User: What is the target?

Expert: It is a DNA-binding response regulator from Bacteroidota, or possibly one domain of it.

User: Here is its sequence: MKAIDIIIVDDHKIFRDGINSLLANVPQIKIKAVANDADEALLKIFECEPEIVLLDISLPKLNGMEFIPILKNKFPGIKIIILSMHNNPEYIYKAYKLGAKGYLTKQHTDKDELINAITLVSKGENYFNKIISETIVEQFVAEKDLEAKFHSLGMREKEILKLIIEGYSNKEIADKLFVNIRTVETHKTNMLGKLELKNFIEVVKYVIKYNIFE

And here is the starting design, a 93-residue minibinder: SRRREDLAEAIERIEEIYEEALREYGVDIREWIEELVAAFFAGIPAGRKAFREARKRMTPVERRYLSKVAAALLRFSLDVDLDEQRERRRRRR

Where do they meet?

Expert: On a mostly helical surface, where the target's Leu42, Leu43, Phe46, Leu62, Ile70 and Phe75 lie among the charged Asp39, Glu47, Glu49, Glu66 and Lys74. The binder docks mainly with its third and fourth helices. Every structure and binding effect here is computed, not measured.

User: Each step starts from the baseline, the best design so far. Would I regret ordering F51L?

Expert: Probably; predicted binding gets far worse. The binder's Phe51, in helix 3, rests against the target's Phe46 and Glu47. With leucine, no reliable complex emerges, so there are no new contacts to explain the loss.

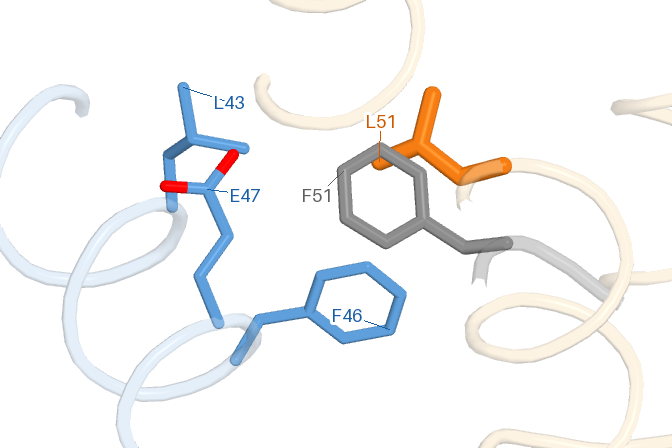
F51L beside the target's Leu43, Phe46 and Glu47, with the old side chain gray, the new one orange and target residues blue. Throughout, dashed lines are the polar contacts of just the one model drawn; the description keeps to bonds found in a majority of the models.

User: Would A70R/S77D/L78A count as affinity-maturing?

Expert: No, predicted affinity erodes sharply, and the binding mode becomes uncertain. In helix 4, Ala70 grazes the target's Leu43 and Phe46, Ser77 hydrogen-bonds to its Lys74, and Leu78 nestles against its Leu42, Phe67 and Ile70. Arginine could crowd the interface and alanine could leave a hollow, but no single swap can be blamed.

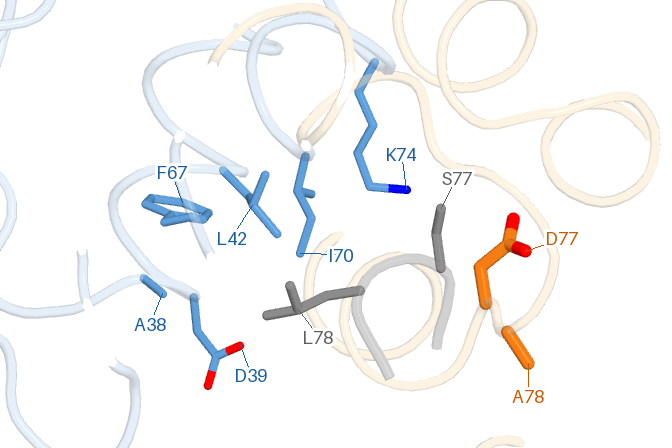
L78A and S77D, laid onto the earlier pose, near the target's Leu42, Phe67, Ile70 and Lys74.

User: What's the likely effect of I44M?

Expert: Likely a gain in binding. Ile44, in helix 3, touches the target's Phe46 and Phe75. Methionine keeps both and reaches its Lys74 too, probably because the chain is longer and more flexible. The binder's Ala70 also settles against Phe46, while its Phe40 leaves that ring and its Arg48 loses a salt bridge to Glu49. I44M joins the baseline.

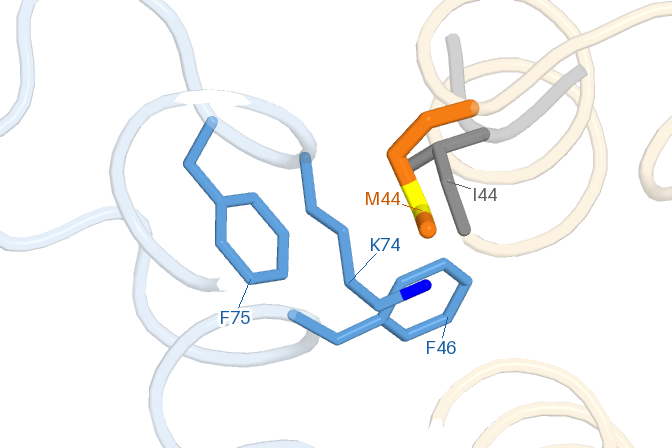
I44M with the target's Phe46, Lys74 and Phe75.

User: Is the L82Q variant predicted to be the better binder?

Expert: No, predicted far worse. Leu82, in helix 4, lies against the target's Leu62, Glu66 and Ile70. The glutamine variant finds no dependable fit, which suggests that a polar amide is unwelcome between those two greasy side chains.

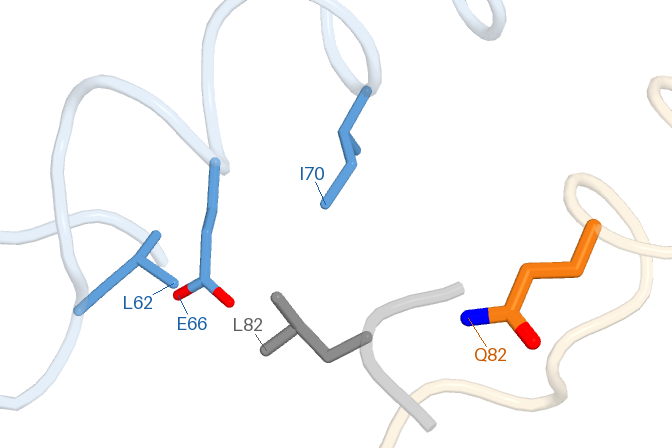
L82Q, laid onto the earlier pose, with the target's Leu62, Glu66 and Ile70.

User: Rate S77M/R86H: helps, hurts, or neutral?

Expert: It hurts predicted binding badly, leaving no trustworthy docking. Methionine lacks the hydroxyl that Ser77 offers the target's Lys74. Histidine, shorter and mostly uncharged, is a poor substitute for Arg86 in its salt bridge with the target's Glu66. Either could contribute.

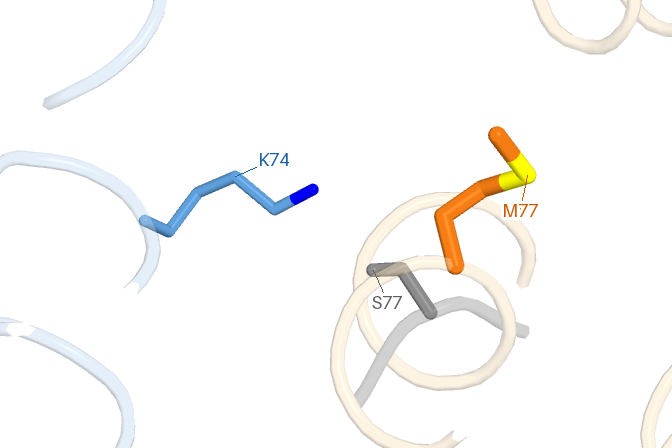
S77M beside the target's Lys74.

User: Is complex formation favoured or disfavoured by S67F/L74Y/L82V?

Expert: Strongly disfavoured in the prediction, with no settled pose. Along helix 4, Ser67 hydrogen-bonds to the target's Glu47, Leu74 fits against its Leu42, Leu43 and Phe46, and Leu82 covers its Leu62 and Ile70. The swaps remove a hydroxyl, add bulk and shorten a side chain, respectively, and their effects cannot be separated.

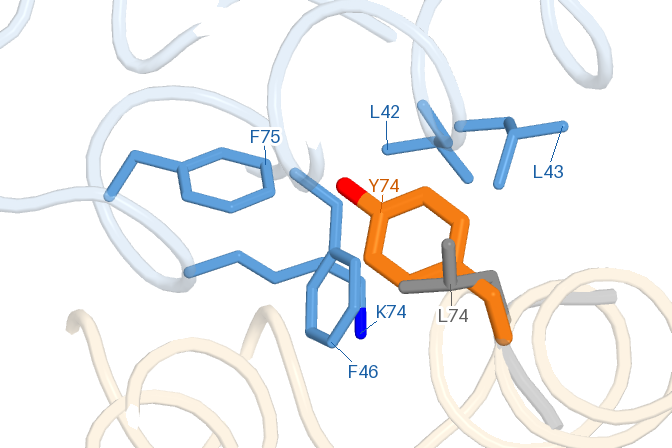
L74Y, laid onto the earlier pose, with the target's Leu42, Leu43, Phe46, Lys74 and Phe75.

User: Is M44K/S77V something I'd regret ordering?

Expert: Probably; modelled binding falls steeply, and the binder's placement becomes unclear. Lysine would put a positive charge where Met44 meets the target's two phenylalanines and its positive Lys74. Valine gives up Ser77's side-chain hydrogen bond to that lysine. Both are plausible causes.

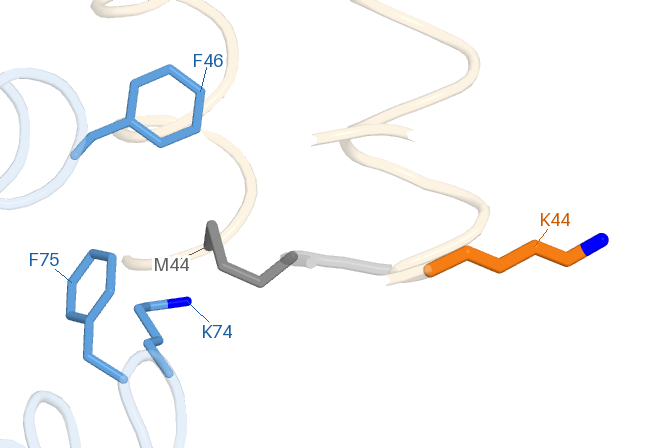
M44K, laid onto the earlier pose, with the target's Phe46, Lys74 and Phe75.

User: Would R52G mature affinity?

Expert: No, computed affinity drops a long way, and no convincing complex forms. Arg52, in helix 3, makes a salt bridge with the target's Glu49. Glycine removes that pairing and may also loosen the helix.

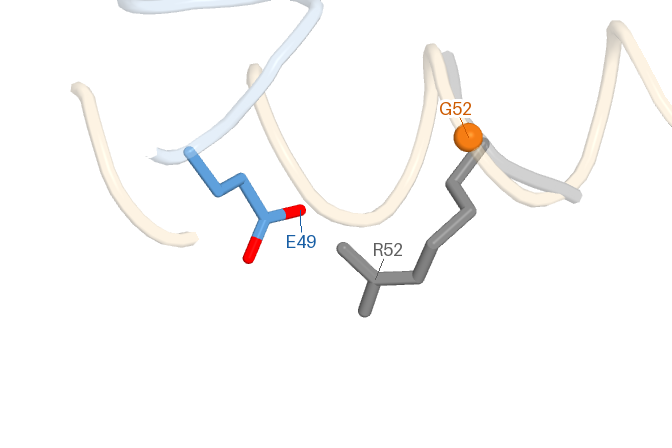
R52G, laid onto the earlier pose, beside the target's Glu49.

User: What's the likely effect of R48Q?

Expert: Likely a gain in binding. Arg48, in helix 3, hydrogen-bonds to the backbone of the target's Ile45 and Phe46 and leans on its Phe46, Glu49 and Phe75. Glutamine keeps all but the Ile45 bond. Elsewhere, the binder's Phe40 returns to Phe46 and its Arg86 lets go of Glu66. The contacts don't clearly explain the gain, though arginine's charge may be dispensable with its salt bridge already gone. R48Q is carried forward.

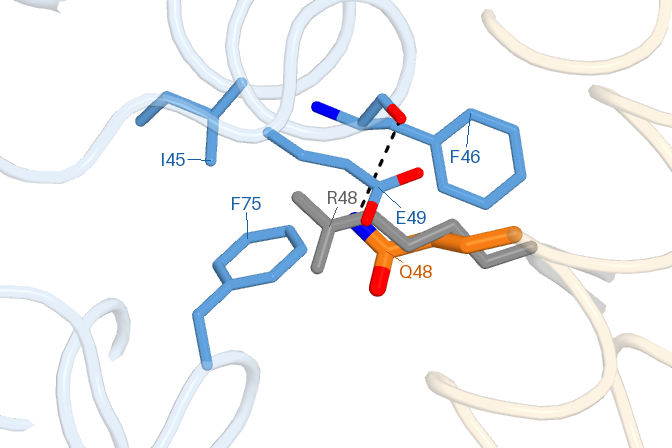
R48Q with the target's Ile45, Phe46, Glu49 and Phe75.

User: Is the M44F variant predicted to bind better?

Expert: No, predicted much worse. Phenylalanine retains Met44's contacts with the target's Lys74 and Phe75 but misses Phe46. The binder's Phe40 also loses Phe46, its Gln48 loses Phe75, and its Ser77 loses a backbone hydrogen bond to Lys74, although the Arg86 salt bridge returns. A rigid ring seems to fit poorly where a flexible chain sits well.

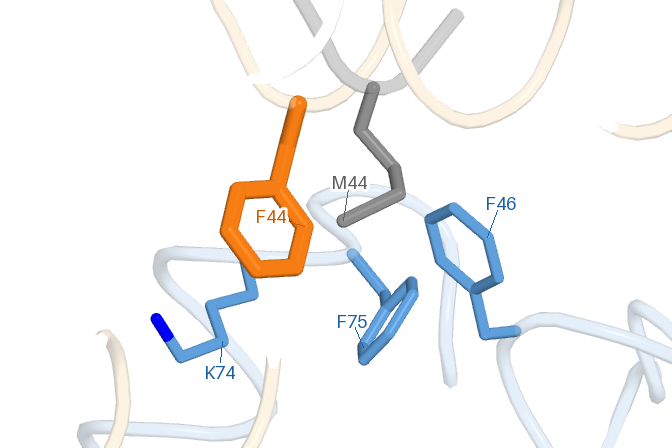
M44F with the target's Phe46, Lys74 and Phe75.

User: Does Q85M/R92G help, hurt, or do neither?

Expert: It helps predicted binding. Gln85, in helix 4, hydrogen-bonds to the backbone of the target's Glu66 and touches its Ile70; methionine trades that bond for packing against both. Glycine in the binder's tail gives up Arg92's salt bridge with the target's Glu214, while Arg86 regains Glu66. Nonpolar cover beside Ile70 may be the benefit, but neither swap appears alone. Both enter the baseline.

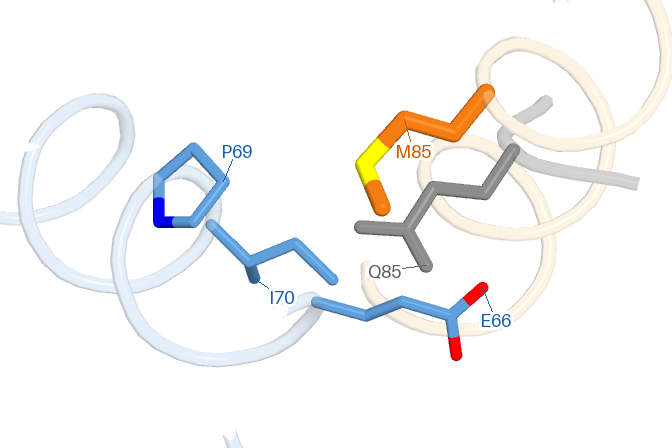
Q85M with the target's Glu66, Pro69 and Ile70.

User: Does A46S favour or disfavour complex formation?

Expert: Neither; predicted formation is essentially unaffected. The binder's position 46, in helix 3, makes no lasting target contact as alanine or serine, so the hydroxyl presumably has little to offer. Alanine stays.

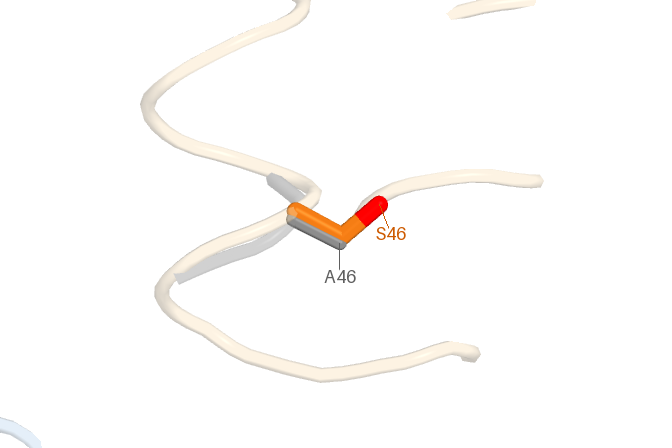
A46S, with no target residue close enough to draw.

User: Would I regret ordering R52F?

Expert: Probably; predicted binding gets worse. Phenylalanine lies against the target's Glu47 and Glu49 but cannot replace Arg52's salt bridge. The binder's Leu82 gains contact with Glu66, while its Phe40 and Gln48 slip off Phe46 and Glu49, respectively. Together with R52G, this suggests that the acidic spot prefers a positive partner.

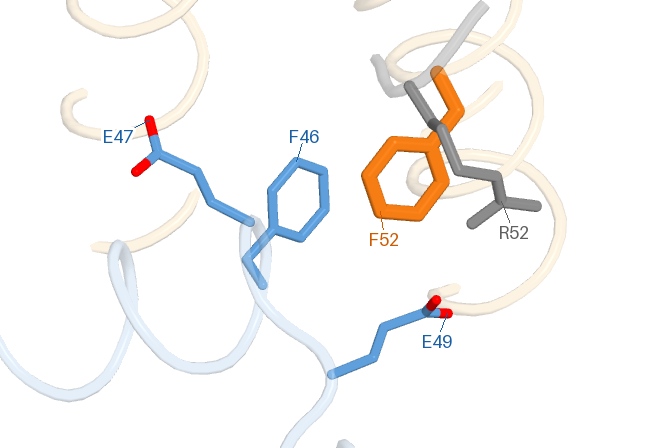
R52F with the target's Phe46, Glu47 and Glu49.

User: Is Y18R/R89A an affinity-maturing change?

Expert: No, it erodes predicted affinity heavily. Alanine removes the salt bridge from Arg89, in helix 4, to the target's Glu66, and the binder's Phe40 drifts off Phe46. Position 18, in helix 1, has no stable target contact either way. The lost bridge is the obvious suspect, but replacing Tyr18 could also disturb the binder's fold.

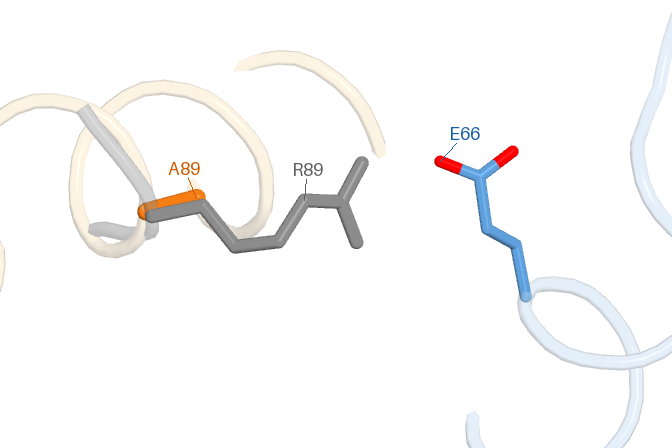
R89A beside the target's Glu66.

User: What is L36F likely to do?

Expert: Likely no real change in binding. Leu36, in helix 2, only brushes the target's Phe46, and phenylalanine makes fuller contact. The binder's Arg86 loses its bridge to Glu66, perhaps offsetting that. The baseline keeps leucine.

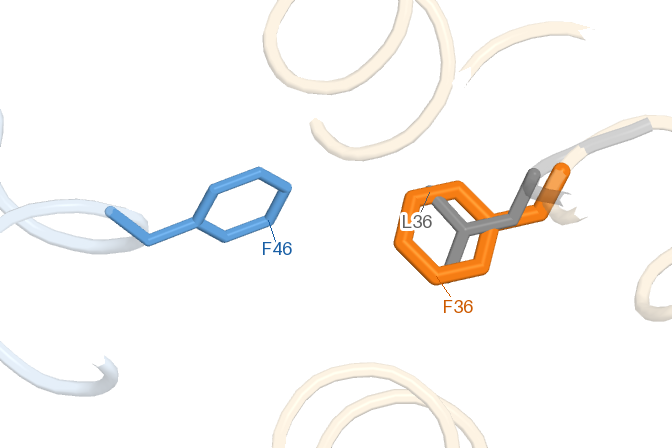
L36F beside the target's Phe46.

User: On the present baseline, is F51L predicted to be the better binder?

Expert: No, predicted comparable. Leucine keeps Phe51's contacts with the target's Phe46 and Glu47. The binder's Leu36 closes on Phe46 and its Gln48 bonds to the Ile45 backbone, while its Arg86 loses Glu66. Since this swap fares so badly in the starting design, the intervening changes may make the interface more forgiving. Phe51 stays.

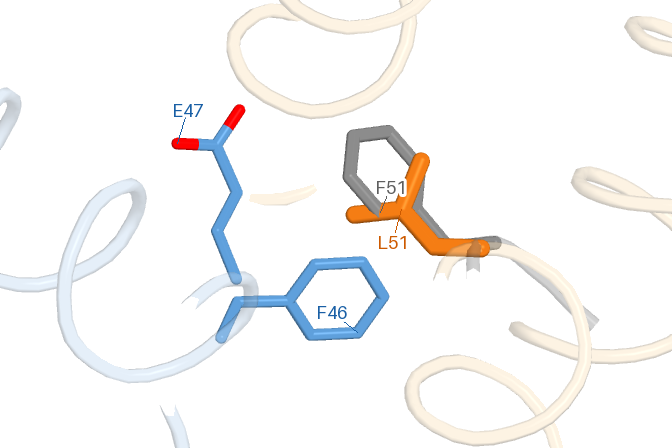
F51L with the target's Phe46 and Glu47.

User: How would you rate G47A/K49E/D79L?

Expert: It helps, by prediction. Gly47, in helix 3, hardly reaches the target's Phe46, whereas alanine's methyl group rests on the ring and may also steady the helix. The binder's positions 49 and 79 hold no lasting target contact before or after. Its Leu82 gains Glu66, and its Phe40 loses Phe46. Alanine offers the most direct explanation, but the credit belongs to the trio, and all three are kept.

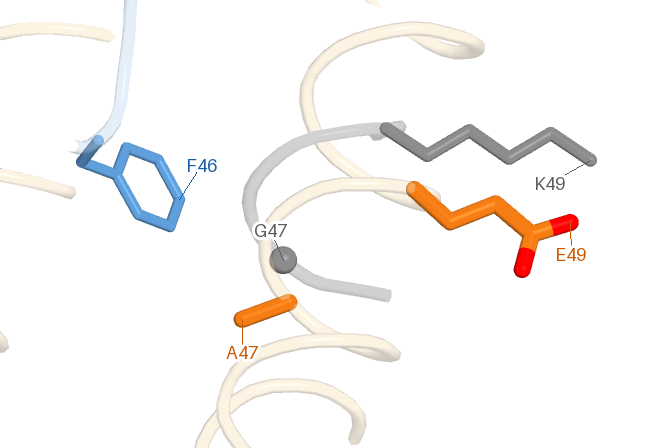
G47A and K49E, with the target's Phe46.

User: Which design comes out best overall?

Expert: The one carrying I44M/G47A/R48Q/K49E/D79L/Q85M/R92G. It is predicted to bind far better than the start, with a confidently modelled interface.

Its sequence is: SRRREDLAEAIERIEEIYEEALREYGVDIREWIEELVAAFFAGMPAAQEAFREARKRMTPVERRYLSKVAAALLRFSLLVDLDEMRERRRRGR

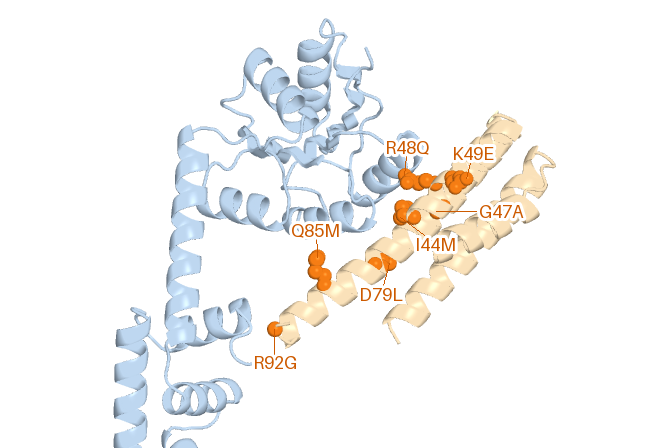
The whole final complex, with the target pale blue, the binder pale orange and side chains that differ from the start as orange spheres.

User: So what does this target want from a binder?

Expert: The predictions favour a close nonpolar fit around the target's Phe46, supplied by the binder's Met44, Ala47, Phe51, Ala70 and Leu74, with Gln48 hydrogen-bonding to the backbone there. Position 44 does best with a flexible nonpolar chain, while tolerance of leucine at 51 depends on the rest of the design. The binder's Leu78, Leu82 and Met85 extend that cover across the target's Leu42, Leu62 and Ile70.

Around this core, the models favour matched polar partners: the binder's Arg52 for Glu49, Arg75 for Asp39, Arg86 and Arg89 for Glu66, Ser67 for Glu47, and Ser77 and Asp81 for Lys74. Many of these roles rest only on contacts or combined swaps. The clearest things to avoid, by prediction, are phenylalanine at binder position 44, a polar amide at 82, and giving up the positive charge at 52.